# Fitting a helical minibinder to a LexA DNA-binding domain protein

The starting design is a 76-residue minibinder that rests its second and third helices against the target, a LexA repressor DNA-binding domain-containing protein.

Target sequence: MKPLTIRQAQVLTFMQQEVIENGYPPTVREIGEAIGVSSPSTVHSHLMHLEEKGYIQRDPSKPRAIKILIGGFKYDK

Starting binder sequence: SSESEELLSLLSPRDQRTVEKGIERAENSDEPEFYAELLAEYIKETLFPKVGIDVDVEATREPDGSVVVTVRPAPQ

A model of the two together, with the target as the first chain:
């Protein structure tokens, strides 16, 4: 798997914490607030790069459904 | 084990609460292996680096359904 930028690592870390604590991923707005970025398109770009690098998977039938992949391994329910 | 409890006590109170919530999540989930593995990875890669300690972490589901987190110092 490819290395993460500092911003991408911050996004992934926050998402992991929120899934652990709450059982569901944060919204784009919550991610932006957590990492100090106000633009939703910037957050979406980070999510796209995380997905391209194999750290997360987005469910195309549920645009806000994000699955964190353990060790680059696709989670299958 | 008392070693795991001692190490976990070095985390901030907030991070200790995250571990506790993660254990509860794993125990009460229909995906306990996923949540246990995610928690173990998070403790090792995110929580303990904040306090400057390299650890090995295992989160396992016991036969009674409980999730046990074992933390020990990593080899040098």

From binder helix 2, T18, K21 and R25 meet the end of a target helix, around E21, N22 and G23. From helix 3, L38 covers the target's V19, I20 and I70, while Y42 lies against its Q16, Q17 and I20. All structures and binding effects here are computed predictions, and none is an experimental measurement.

Each variant is made from, and compared with, the best design so far, called the incumbent. Replacements are always in the binder.

## The two helices around target I20

What happens with D30W, E41Y and Y42H together? Loop residue D30 has no steady target contact, E41 grazes target Q16, I70 and G71, and Y42 hydrogen-bonds to target Q17. Predicted affinity is far lower, and the binder cannot be placed reliably, so new contacts are unknown. Histidine may cover the target helix less well, or tyrosine may crowd position 41.

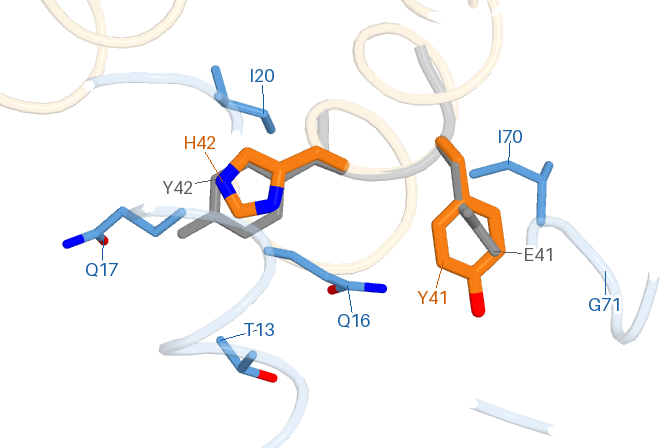
Y42H and E41Y overlaid on the incumbent's pose near target Q16, Q17, I20 and I70, with old side chains gray, new ones orange and target residues blue. Here and below, any dashes link polar atoms that lie close in one sampled model; the text counts only contacts that most of the models share.

Is there room for G22S, alongside D30M? G22 only brushes target I20, and D30 has no lasting partner. The pair is predicted to impair binding severely, with no dependable pose. Even serine may be too large for the space around this glycine, although the loop replacement could also matter.

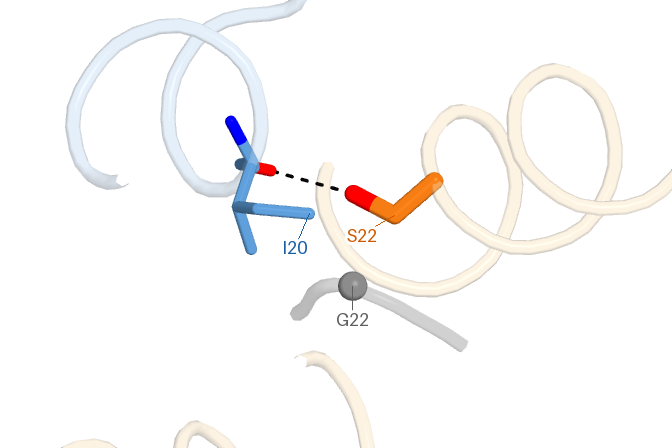
G22S beside target I20.

How do R25K, L38D and E41G fare? R25 hydrogen-bonds to the backbone of target E21 and N22, L38 sits on the hydrophobic patch of target V19, I20 and I70, and E41 skims its edge. They are expected to reduce affinity greatly, and the docking becomes uncertain. Burying aspartate against nonpolar side chains is a likely cost, and glycine may loosen the helix.

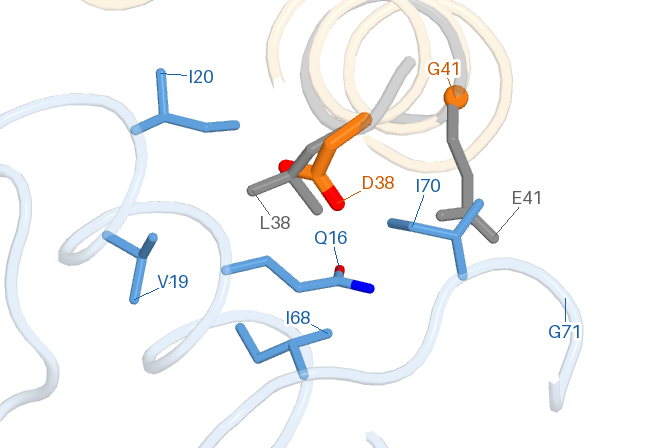
L38D and E41G on the incumbent's pose, with target V19, I20, I68 and I70.

What about methionines, as in K21M and L38M? Binder K21 leans on target E21, while L38 occupies the hydrophobic patch. Predicted affinity falls steeply, and no convincing complex forms. Flexible methionine may fit less snugly than branched leucine, or the lysine's charge may be missed beside the glutamate.

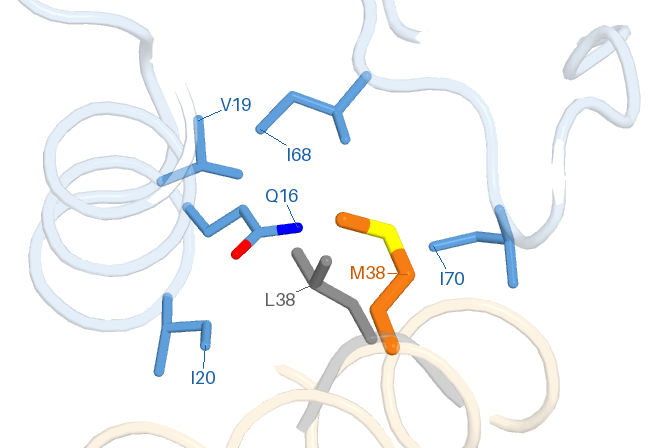
L38M on the incumbent's pose, facing target V19, I20 and I70.

Can helix 2 take T18K, K21Y and R25M? T18 hydrogen-bonds to target E21, K21 rests against it, and R25 reaches its backbone. The set is predicted to impair binding heavily, leaving the placement unresolved. Lysine might seem a natural partner for glutamate, but it may be too long for the threonine's site.

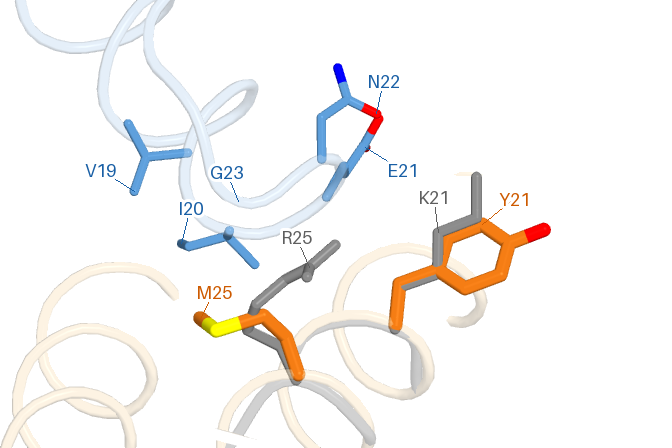
R25M and K21Y on the incumbent's pose, near target I20, E21 and N22.

What follows from R25K, L38R and Y42N? R25 contacts the end of the target helix, while L38 and Y42 both cover target I20. Predicted affinity is much lower, with no trustworthy pose. Arginine and asparagine probably make poor covers for a nonpolar surface.

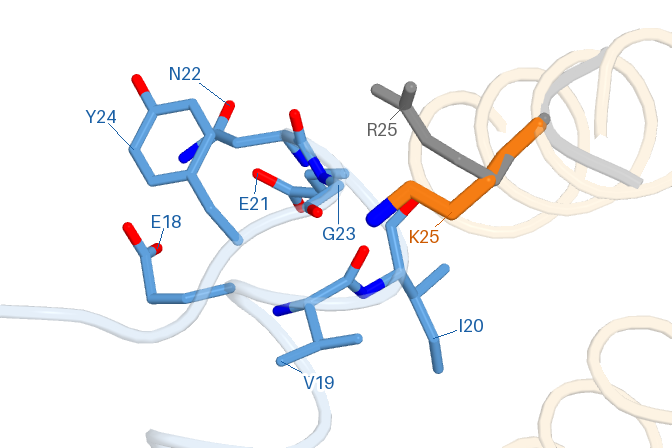
R25K on the incumbent's pose, beside target E21, N22 and G23.

Do K21Q and L39M make a difference? K21 touches target E21, and L39 only just reaches target I20. They are expected to reduce affinity sharply, and the binding arrangement is unclear. The contacts do not explain so large an effect, though lost charge or altered packing within the binder could contribute.

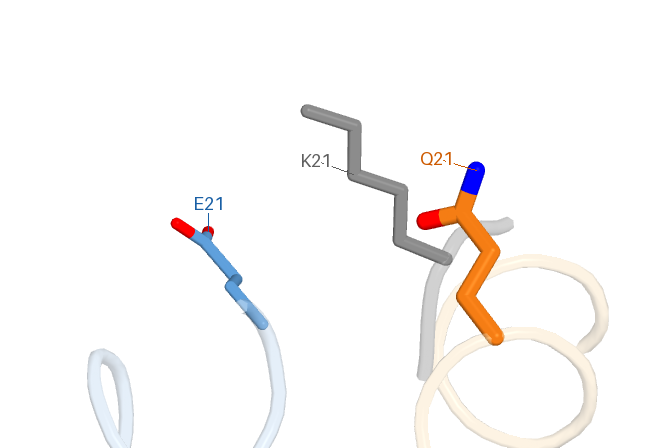
K21Q next to target E21.

## The aromatic side chains and their neighbors

Where do D30M, F34E and E41D lead? F34 lies on target I70, E41 grazes it, and D30 has no stable contact. Predicted affinity drops a long way, and no reliable complex emerges. Trading a ring for a carboxylate plausibly deprives target I70 of a hydrophobic partner.

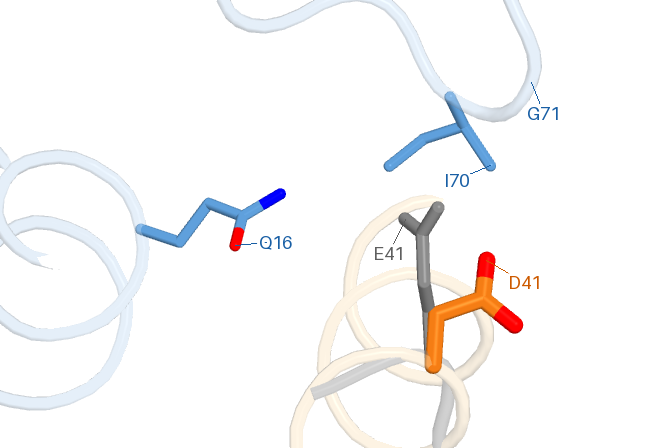
E41D on the incumbent's pose, with target Q16, I70 and G71.

What if T18I and Y42F each remove a hydroxyl? T18 hydrogen-bonds to target E21, and Y42 to target Q17. The pair is predicted to impair binding strongly, with the pose left in doubt. Lost polar contacts or the extra bulk of isoleucine could be responsible, and this variant cannot separate them.

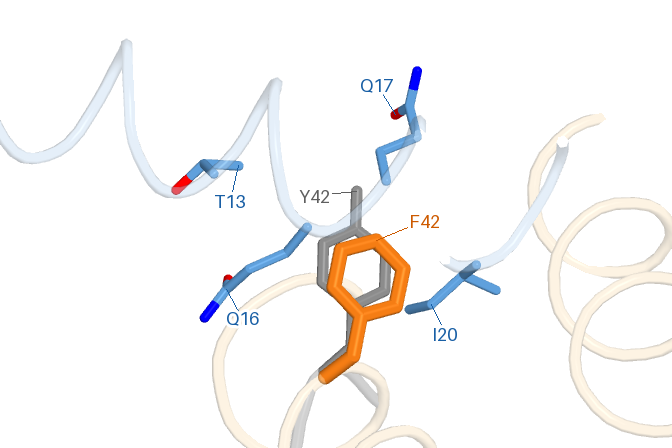
Y42F on the incumbent's pose, against target Q16, Q17 and I20.

How does the interface respond to R14L, Y35E and Y42E? R14 lightly touches target Q17 and E21, Y35 meets target G23, and Y42 lies along the target helix. Predicted affinity is far lower, and the binder finds no clear position. All three replacements make it more negative, which may be unwelcome near target E18 and E21.

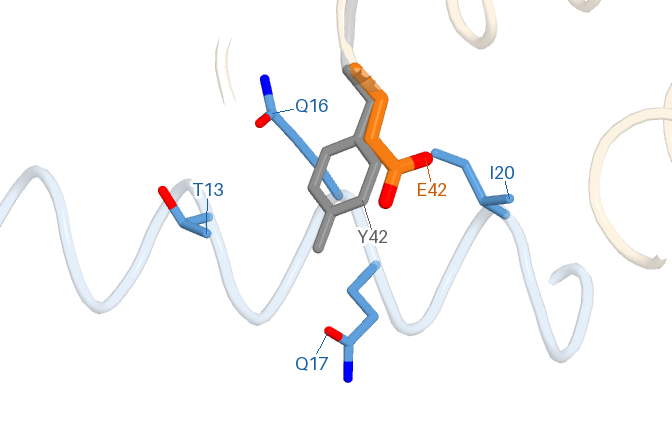
Y42E on the incumbent's pose, near target Q16, Q17 and I20.

What does the combination of T18I, L38A and Y42F do? T18 and Y42 hydrogen-bond to the target helix, and L38 fills the hydrophobic patch. It is expected to reduce affinity greatly, and yields no credible pose. Alanine probably leaves a gap, although the other two replacements fare badly even without it.

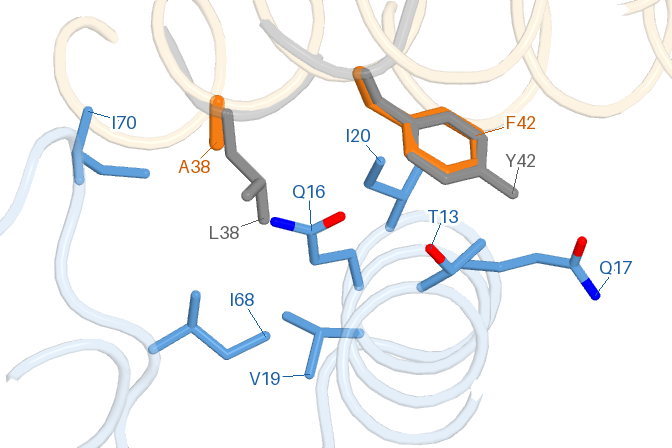
Y42F and L38A on the incumbent's pose, with target Q17, V19, I20 and I70.

How do the large rings of R25Y and F34W fit? R25 bonds to the backbone of target E21 and N22, and F34 contacts target I70. Predicted affinity falls sharply, with no settled docking. Either ring might be too bulky for its site.

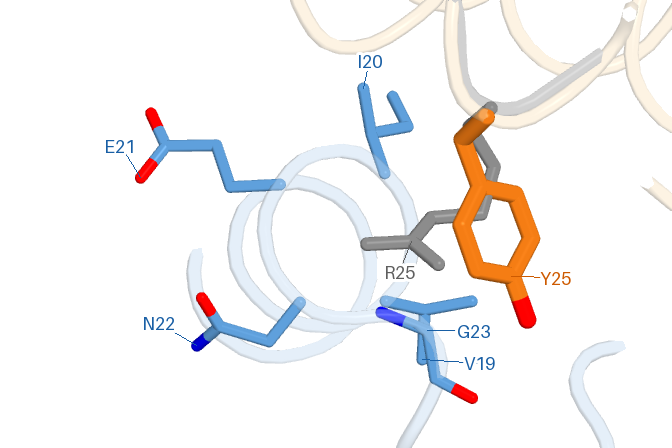
R25Y on the incumbent's pose, by target E21, N22 and G23.

And Y35I, Y42W and K44R? Y35 touches target G23, Y42 spans target Q16, Q17 and I20, and K44 has no persistent contact. This variant is predicted to impair binding plainly, though less drastically than the preceding ones. Its pose is also uncertain, so it is only a guess that tryptophan preserves some aromatic packing.

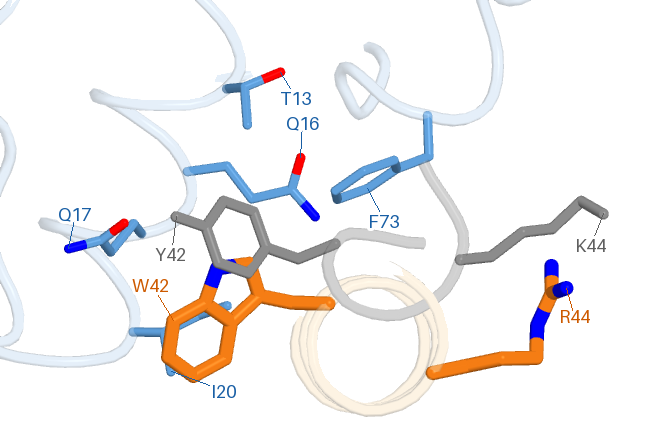
Y42W and K44R with target Q16, Q17, I20 and F73.

What comes of the nonpolar replacements T18I, E37I and T46V? T18 bonds to target E21, E37 rests on target I70, and T46 skims target T13 and Q16. Predicted affinity is much lower, and the complex is poorly defined. Every variant carrying T18I fares badly, which suggests a role for threonine, though that replacement is never made alone.

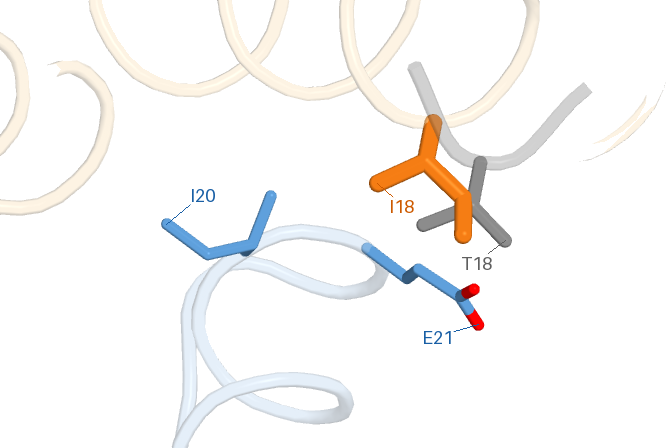
T18I beside target I20 and E21.

What if the rings trade a hydroxyl, through F34Y and Y42F? F34 lies on target I70, and Y42 hydrogen-bonds to target Q17. The exchange is predicted to improve binding greatly, and this variant displaces the starting design as incumbent.

Y34 keeps the contact with target I70, adds target K67 and hydrogen-bonds to the backbone of target I68. F42 still covers target Q16, Q17 and I20, so its hydroxyl is dispensable here. Binder Y35 also gains target V19, and L38 gains target I68. The new backbone bond may anchor helix 3 to the target strand, but the credit belongs to the pair.

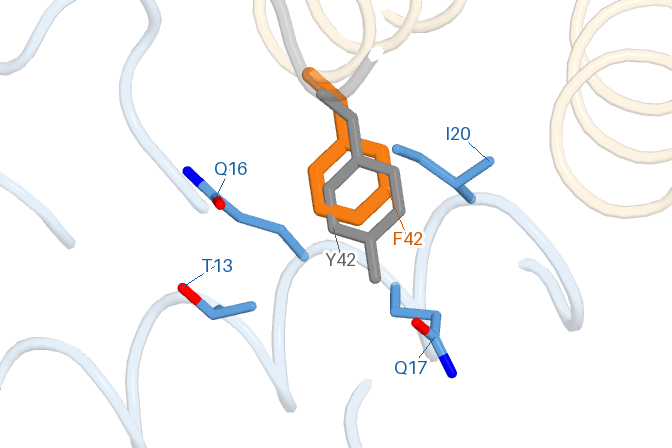
Y42F against target T13, Q16, Q17 and I20.

## The two ends of helix 3

With Y34 and F42 carried forward, what do E31R, E45D and P49L bring? Loop residue E31 forms a salt bridge with target K67, while E45 and P49 have no steady contact. Predicted affinity is far higher, and all three replacements pass into the new incumbent.

R31 gives up the salt bridge and merely brushes target G23, but D45 hydrogen-bonds to target Q16, and L49 settles on target A9 and Q10. Elsewhere, binder R14 gains packing with target Q17 and a salt bridge to target E18, and D15 bonds to target Q17. Binder K21 leaves target E21, and R25 stops packing against target N22 and G23. A longer footprint on the target helix probably outweighs these losses, and removing proline may steady helix 3, though no replacement is isolated.

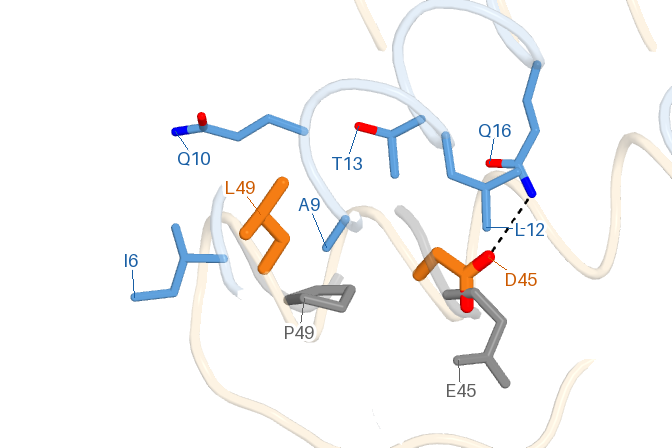
E45D and P49L near target A9, Q10 and Q16, with the previous binder overlaid on the new pose.

## Helix 2 and the rim by target I70

How does this incumbent take T18Q and E37S? T18 now hydrogen-bonds to target Q17 and E21 and touches target I20, while E37 lies on target I70. The pair is expected to reduce affinity severely, and no reliable pose remains. Glutamine may overshoot a site suited to a short polar residue, and serine may fall short of target I70.

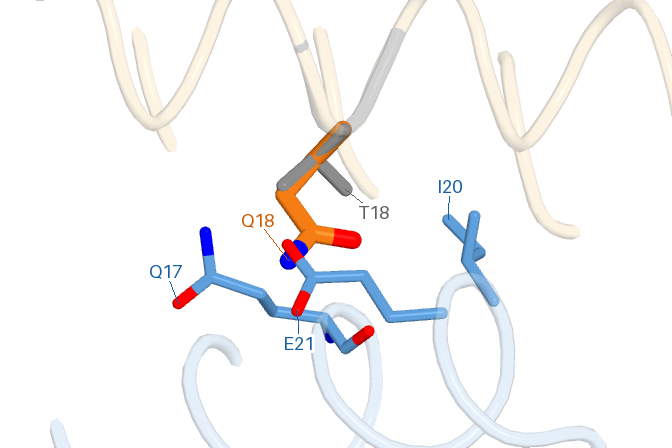
T18Q on the incumbent's pose, among target Q17, I20 and E21.

What of R25P with E37R? R25 now rests on target I20 and bonds to the backbone of target I20 and E21, while E37 contacts target I70. Predicted affinity is essentially unchanged, so the incumbent stays.

P25 scarcely reaches target I20, whereas R37 maintains the packing against target I70. Binder K21 shifts from target I20 to E21, and R14 loses its salt bridge to target E18. Position 37 may need length more than a particular charge. The contacts do not explain why losing the backbone bonds and putting proline in a helix are tolerated.

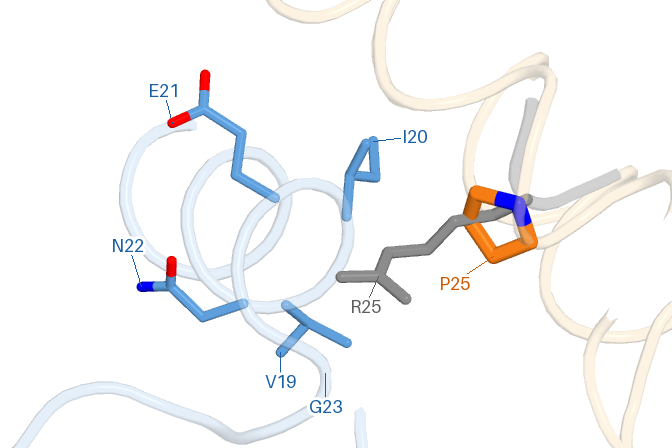
R25P near target I20, E21 and N22.

What results from K21M, G22M and R25Y? K21 and R25 both lie against target I20, which G22 just grazes. The set is predicted to impair binding greatly, and the binder has no dependable placement. Crowding is a plausible cause, consistent with the earlier variants carrying G22S or R25Y, although the lost positive charges may also count.

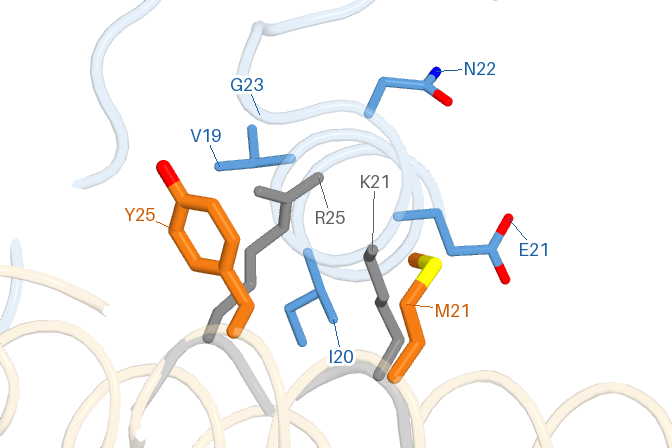
R25Y and K21M on the incumbent's pose, around target I20, E21 and N22.

## The whole interface

The best design overall carries E31R, F34Y, Y42F, E45D and P49L. Its predicted affinity is far higher than that of the starting design, and its interface is modelled with confidence.

Final binder sequence: SSESEELLSLLSPRDQRTVEKGIERAENSDRPEYYAELLAEFIKDTLFLKVGIDVDVEATREPDGSVVVTVRPAPQ

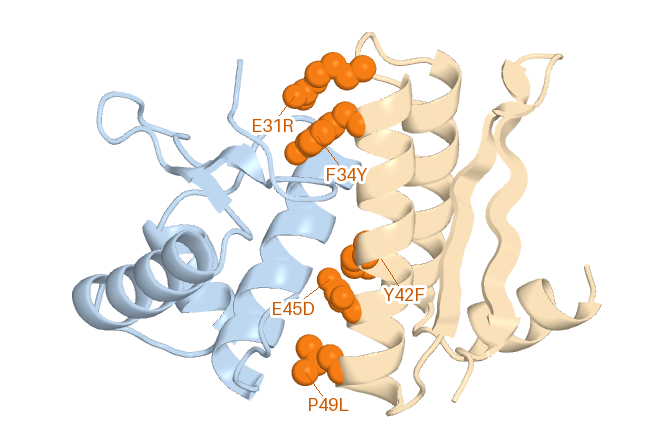
The final complex, with the target pale blue, the binder pale orange and side chains that differ from the start as orange spheres.

What, then, does this target want? The predictions favor a hydrophobic center, with binder L38 on target V19, I20, I68 and I70, and F42 along target Q16, Q17 and I20. On one side they favor a tyrosine at 34 that reaches the backbone of target I68. On the other, a short hydrogen-bond acceptor at 45 and a leucine at 49 extend the interface along the target helix. On binder helix 2, they favor keeping a small polar threonine at 18, glycine at 22, and positive side chains at 14 and 21.

The predictions disfavor variants that replace L38, put small polar or charged residues at 34 or 42, or add bulk at 18 or 22. Positions 25 and 37 tolerate proline and arginine together, although other variants altering them fare poorly. Because every variant combines replacements, these preferences are firmer for the combinations than for any single position.